The target is a nuclear transport factor 2 family protein from Microbacteriaceae: MLPLEKRIAHIEDQLAIYQIISGYGPSADSGSTQSTVDQWSEDGAYVVDGVGEFRGHAALESLFEGELHQGYIHQGSAHVNSLPHVVLDGDRAIATNYQHLYIWEGAGARVVRSVATRWEFERRENGWKVVVRANALLDGREAGRTLLGRASEVSPTPAR

The starting design is a 63-residue minibinder: SEEEIKELLEEAKKEIKENPELADMMFPLESSSGTYAVAYSPRTGKVSLYTNRGQYLAKEPFN

Folding the sequences together gives this model.
């Protein structure tokens, strides 16, 4: 059994990661671009399977201020994140969850897409930061299932 | 260059016209100068162009 202080720190780390992931939707959907981007480290990336990698705060700001995202939120959007599966290892963490995008479409909100999401975190000077967030559509192709399957790995650090 | 970006945007619009399912999403565009990411929003009517490393390049109306 670890000392009490280390057990409490572990719980605090778990909760901090939950807060980041659960806070993404509200910050993105409210158009709070700086708050959204500040979840990432300065060198952090948003990786869209099969499309590209948006690395660094400038690229992330362009994404969240872009026509696609702005179109969603002004029509009425909810980026809903499921409770993540989190594996902590010291100053690193891996989280896996689902994200569903709801968009208002006249008579009600509809799910426009569901993605598998993998979050890689590092503890930095000012708290936990997202270093990589990778998304893959859950559209029946393998990429989504492959990304979800990585949550079954025992180590948050990629194998050498 | 501005001329290469204009050509890429025209190619992107052609791809969207030929493949309407690309609306409201981000998709890759392959060209002789490299791979790019394109986003078309039917809600705002704009097409946006990025490098595949996320560098914003340009946007313009679809029509």

The site has two parts. Target strand residues V51 to R55 offer backbone hydrogen bonds and the nonpolar side chains of V51 and F54. Beside them, a largely helical stretch of the target presents L63, E67, L68, G71, Y72 and Q75. Below, residues belong to the binder unless assigned to the target. All structures and outcomes here are computed predictions, and none comes from an experiment.

What does D24->A/R43->A do to the starting design? The backbone of loop residue D24 hydrogen bonds to target Y72, while R43, also in a loop, lies against target G71, Y72 and Q75 and hydrogen bonds to the last. The variant comes out far behind in the prediction, with no reliable placement on the target. Alanine cannot match arginine's reach, a likely cost, though either mutation could be responsible.

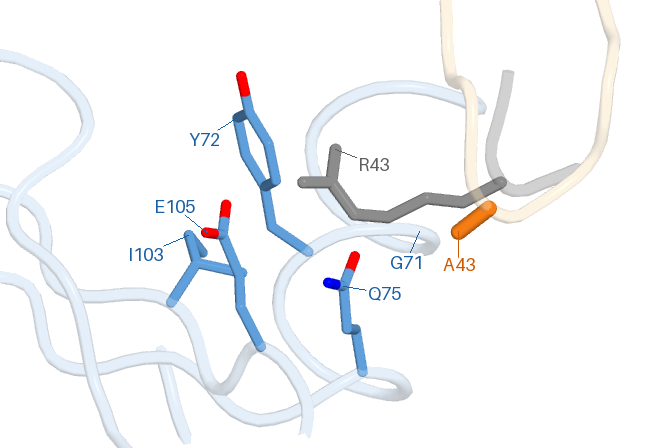
R43->A near target G71, Y72 and Q75, with the old side chain gray, the new one orange and target residues blue. In every panel, a dashed line is a polar contact in that particular model; the text counts only contacts that most of the models share.

How does R43->D/S48->P fare? It changes the same arginine along with S48, which grazes target E67 from the third strand. This pair also falls far behind the start, and its binding geometry is uncertain. Aspartate is short and reverses the charge, while proline may disrupt the strand.

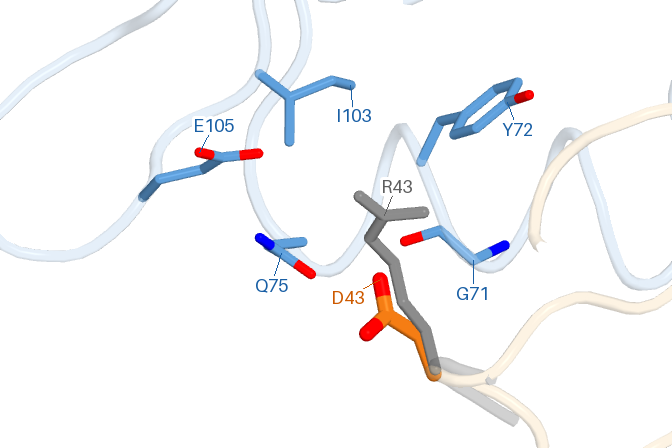
R43->D laid onto the earlier design's pose, near target G71, Y72 and Q75.

What about F27->K/R43->M? F27, in the first strand, only brushes target V51, and R43 rests on the target helix. The prediction puts the variant far behind, without a dependable pose. Methionine is long but lacks arginine's hydrogen-bonding group, and a charge at position 27 may upset the binder's own packing.

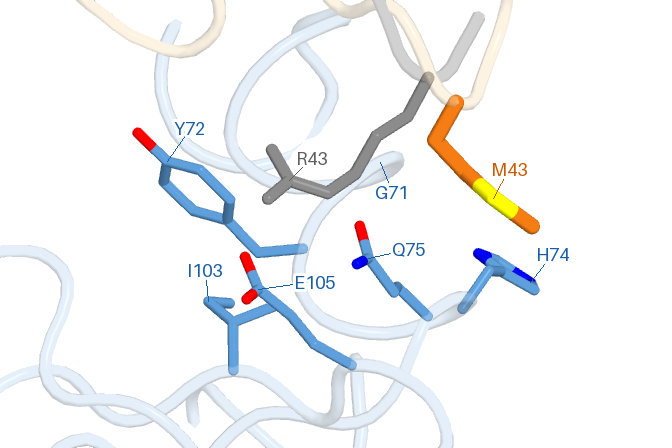
R43->M beside target G71, Y72 and Q75.

What happens with S48->E/N52->R? S48 has only its faint contact with target E67, and loop residue N52 pairs backbone to backbone with target E53. The variant comes out ahead and becomes the current lead, so both mutations carry forward. E48 lies against target G66 and E67 and hydrogen bonds to the latter's backbone, although this brings two negative charges close. R52 keeps the backbone pairing, and P28 now meets target V51. The added contact plausibly outweighs the repulsion, but neither mutation is tested alone.

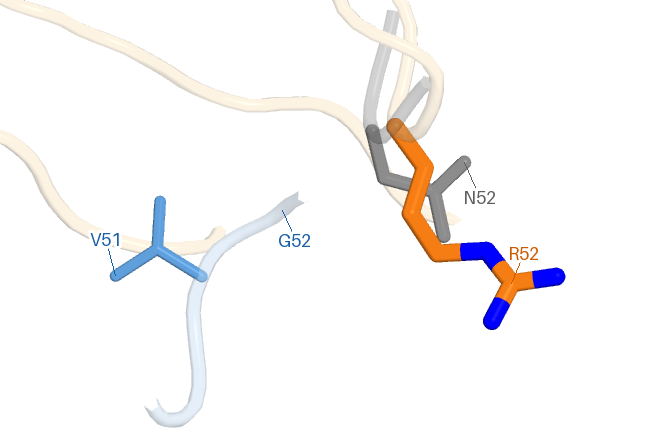
N52->R beside target V51 and G52.

Where does S41->N/G54->D land? S41, in the second strand, sits against target E67 and L68, and loop residue G54 shares a backbone hydrogen bond with target E53. It lands far behind the current lead and cannot be placed with confidence. Both positions may be too tight for larger side chains, and aspartate could also repel target E53.

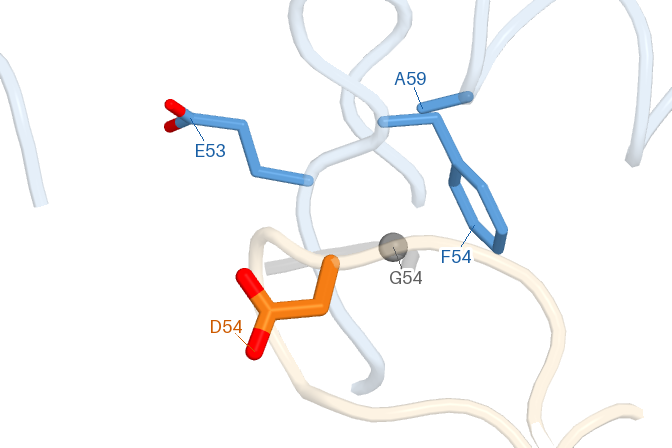
G54->D laid onto the earlier design's pose, near target E53, F54 and A59.

What follows from M25->Q/M26->Y? In this loop, M25 skims target L68, while M26 contacts target V51 and F54. The prediction places the variant ahead, and both mutations join the current lead. Q25 remains peripheral, but Y26 lies against target F54, L63 and L68. D24 adds packing and another hydrogen bond with target Y72, and R53 pairs its backbone with that of target R55. The aromatic ring probably helps by bridging the nonpolar faces of strand and helix, though Q25 may contribute.

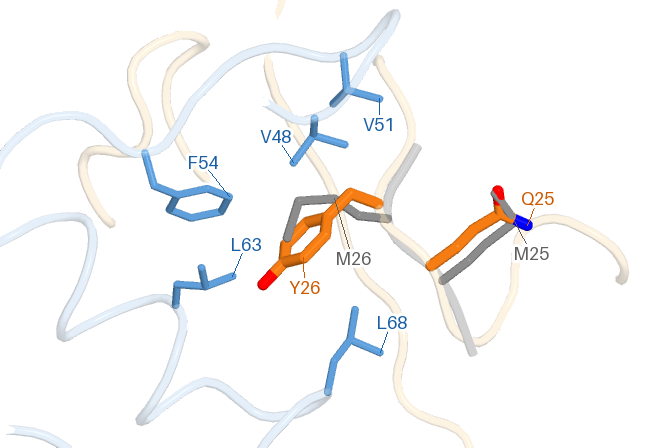
M25->Q/M26->Y with target V51, F54, L63 and L68.

How does Y26->M/R43->K compare? Y26 spans target F54, L63 and L68, and R43 contacts target G71, Y72 and Q75. The variant trails the current lead by a wide margin. M26 returns to target V51 and F54, while K43 loses target Y72 and the hydrogen bond to target Q75. The newly gained hydrogen bonds of D24 and R53 also disappear. Keeping a nonpolar side chain and a positive charge seems insufficient when their shapes change.

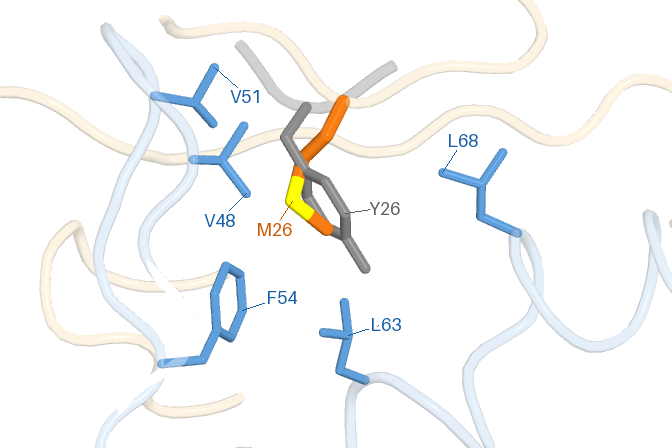
Y26->M among target V51, F54, L63 and L68.

And R43->K/E48->L? Here the arginine on the target helix changes together with E48, which contacts target G66 and E67. The result is far behind, with no trustworthy pose. Lysine offers fewer hydrogen-bonding options than arginine and the leucine side chain offers none, so two polar attachments may suffer.

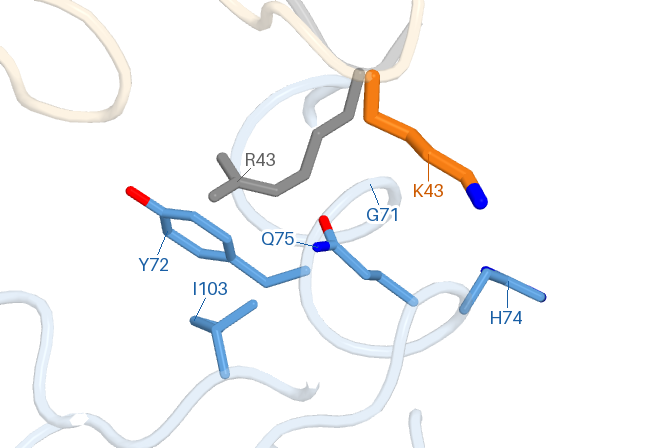
R43->K near target G71, Y72 and Q75.

What is the effect of E48->H/R53->F? E48 hydrogen bonds to the backbone of target E67, and loop residue R53 pairs with the backbone of target R55. This variant drops far behind in the prediction, its position unresolved. Phenylalanine could in principle keep a backbone bond, and there are no dependable contacts to show which mutation matters.

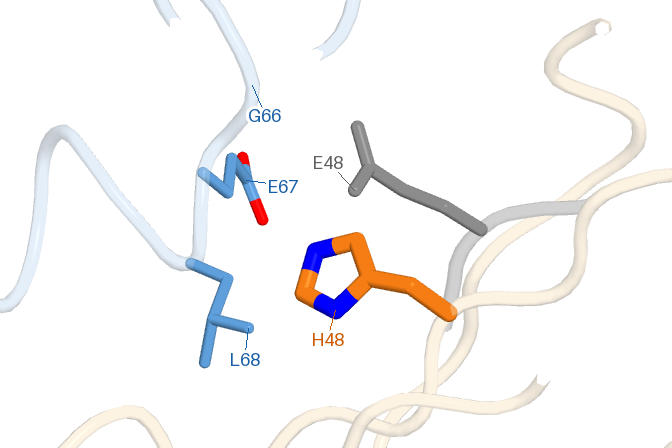
E48->H beside target G66, E67 and L68.

How does F27->E/R52->A turn out? F27 lightly touches target V51, and R52 holds target E53 through the backbone. It comes out far behind. Both contacts survive and S41 gains a hydrogen bond to the backbone of target E67, but Y26 trades target L63 for target V51. A charge at position 27 may disturb the neighboring tyrosine, though these modest shifts do not fully explain the gap.

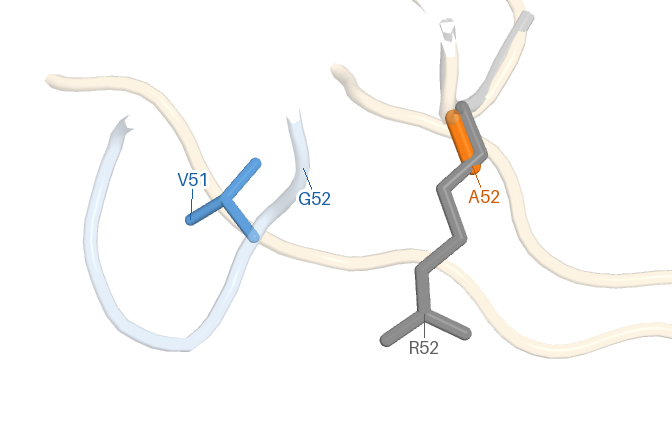
R52->A near target V51 and G52.

What comes of D24->I/K59->H? D24 packs and hydrogen bonds with target Y72, while K59, in the fourth strand, forms a salt bridge with target E67. The current lead stays far ahead, and the variant finds no convincing placement. Isoleucine has no polar side-chain group and histidine is mostly uncharged, so both interactions are probably weakened.

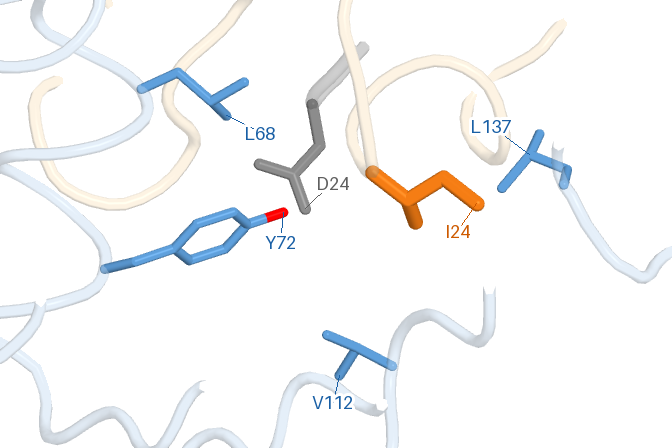
D24->I with target L68, Y72, V112 and L137.

Where does P28->G/R52->W stand? P28, in the first strand, rests on target V51, and R52 has its backbone bond to target E53. The prediction leaves it far behind. W52 keeps that bond and adds packing on target E53, and Y26 picks up target V51. However, G28 only grazes target G50 and V51, and D24 loses a hydrogen bond to target Y72. Flexible glycine may loosen a segment that proline holds in shape.

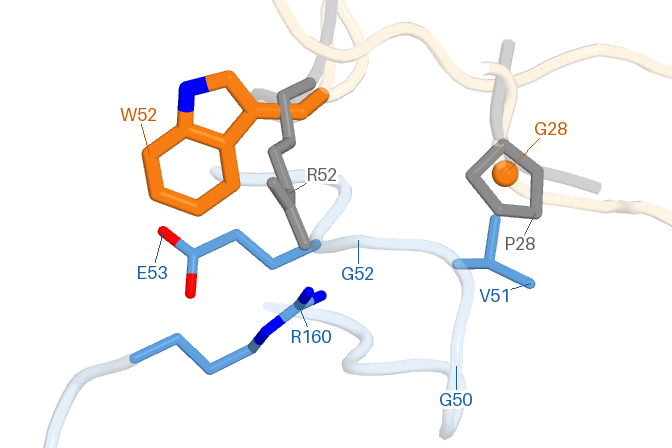
P28->G/R52->W around target G50, V51, G52 and E53.

What does F27->V/R52->S change? Again F27 starts at the fringe of target V51, with R52 paired to target E53. The variant comes out about level, and the current lead is retained. Both contacts persist, S41 gains a hydrogen bond to the backbone of target E67, and D24 loses its backbone bond to target Y72. Arginine appears dispensable at position 52, as suits a backbone contact, and valine may be tolerated because it keeps position 27 nonpolar.

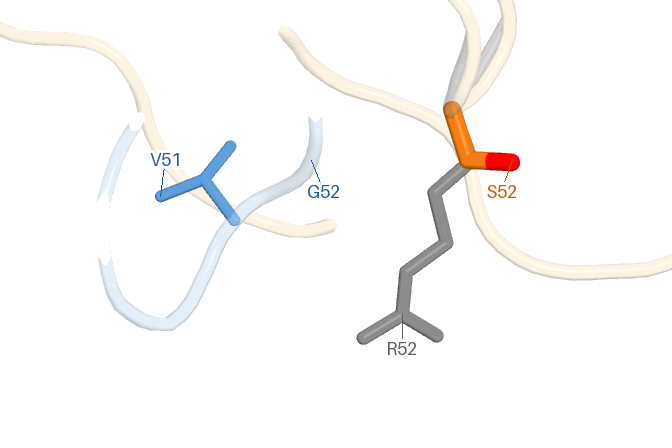
R52->S next to target V51 and G52.

How does A39->I/K59->E perform? A39, in the second strand, sits against target L68, and K59 pairs with the charge of target E67. It finishes far behind, with no reliable pose. Glutamate would turn that attraction into repulsion, and isoleucine may crowd a space suited to alanine.

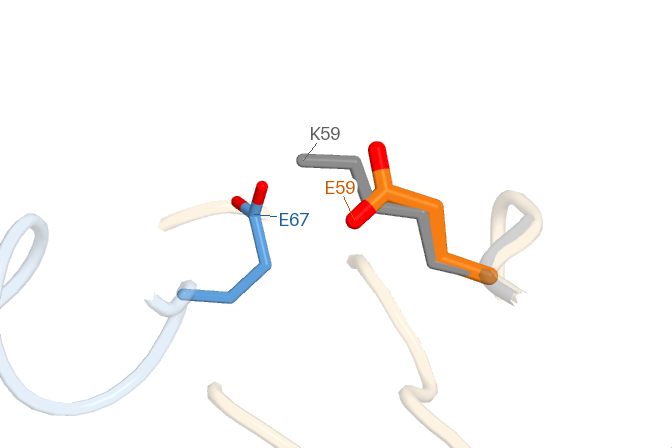
K59->E laid onto the earlier design's pose, beside target E67.

What about A39->R/Y56->F? A39 contacts target L68, while loop residue Y56 just reaches target S62. This pair comes out far behind too, and its docking is uncertain. A long, charged arginine seems a poor match for a close nonpolar contact, although the lost tyrosine hydroxyl could also matter.

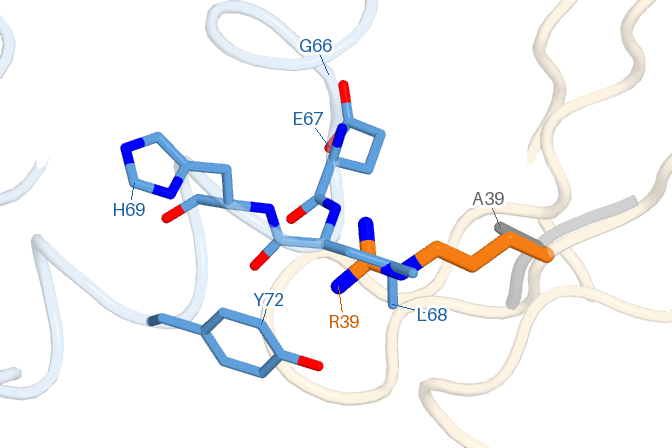
A39->R laid onto the earlier design's pose, near target E67, L68 and Y72.

What results from P28->R/Y50->N? P28 meets target V51, and Y50, in the third strand, leans on target F54. The variant ends up far behind in the prediction. R28 still contacts target V51 and adds hydrogen bonds to the backbone of target G50 and V51, but N50 makes no lasting contact and E48 slips off target G66. The new bonds apparently cannot make up for losing aromatic packing, proline's rigidity, or both.

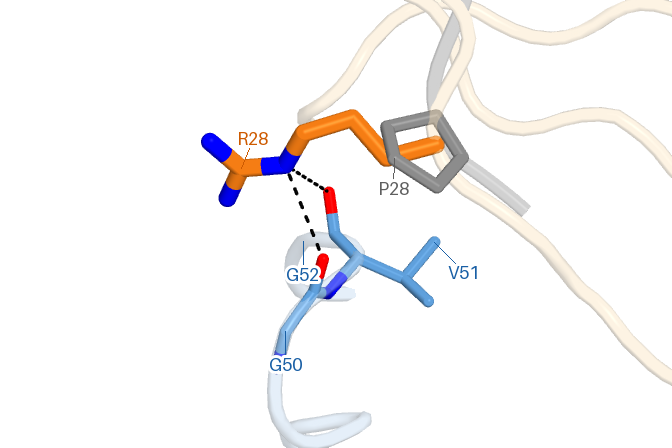
P28->R beside target G50, V51 and G52.

How does K46->P/E48->R fare? Both third-strand residues lie against target E67, and E48 also bonds to its backbone and touches target G66. The prediction sets this variant far behind, without a settled pose. Arginine might seem a natural partner for the target glutamate, but proline may distort the strand, so the charge reversal cannot be judged separately.

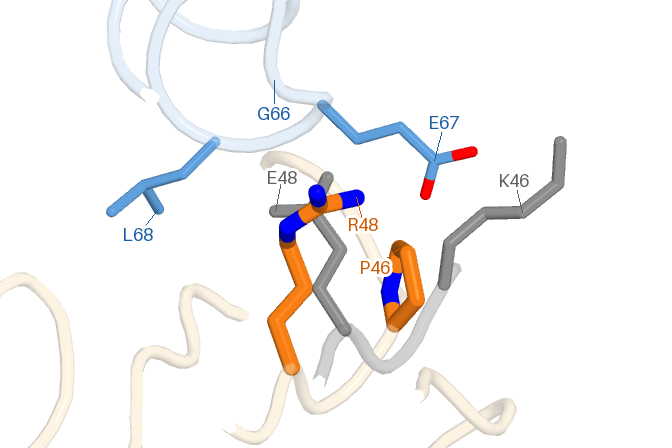
K46->P/E48->R near target G66, E67 and L68.

The best design overall carries M25->Q/M26->Y/S48->E/N52->R and comes out far ahead of the start, with a confidently predicted interface: SEEEIKELLEEAKKEIKENPELADQYFPLESSSGTYAVAYSPRTGKVELYTRRGQYLAKEPFN

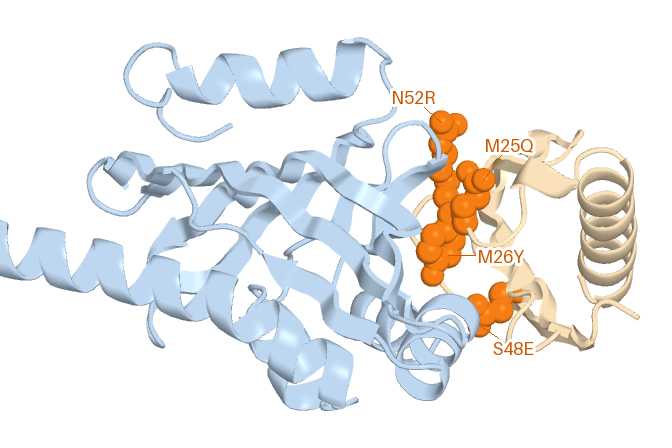
The whole final complex, with the target pale blue, the binder pale orange and side chains that differ from the start as orange spheres.

Against this target, the predictions favor a binder that covers strand and helix together. Aromatic Y26 spans target F54, L63 and L68, supported by Y50 on target F54, P28 on target V51, and small A39 and S41 against target L68. Around this nonpolar center, they favor D24 and R43 for hydrogen bonds to target Y72 and Q75, and polar T44, K46, E48 and K59 around target E67, with K59 supplying the salt bridge. Binder positions 52 to 54 hold target E53 and R55 through the backbone, leaving some freedom of side chain at 52.

Because the mutations come in pairs, the cautions are inferences. The predictions disfavor variants that replace R43, remove the rings at 26 or 50, enlarge 39, 41 or 54, put a charge at 27, give up the positive charge at 59, or introduce proline into the third strand.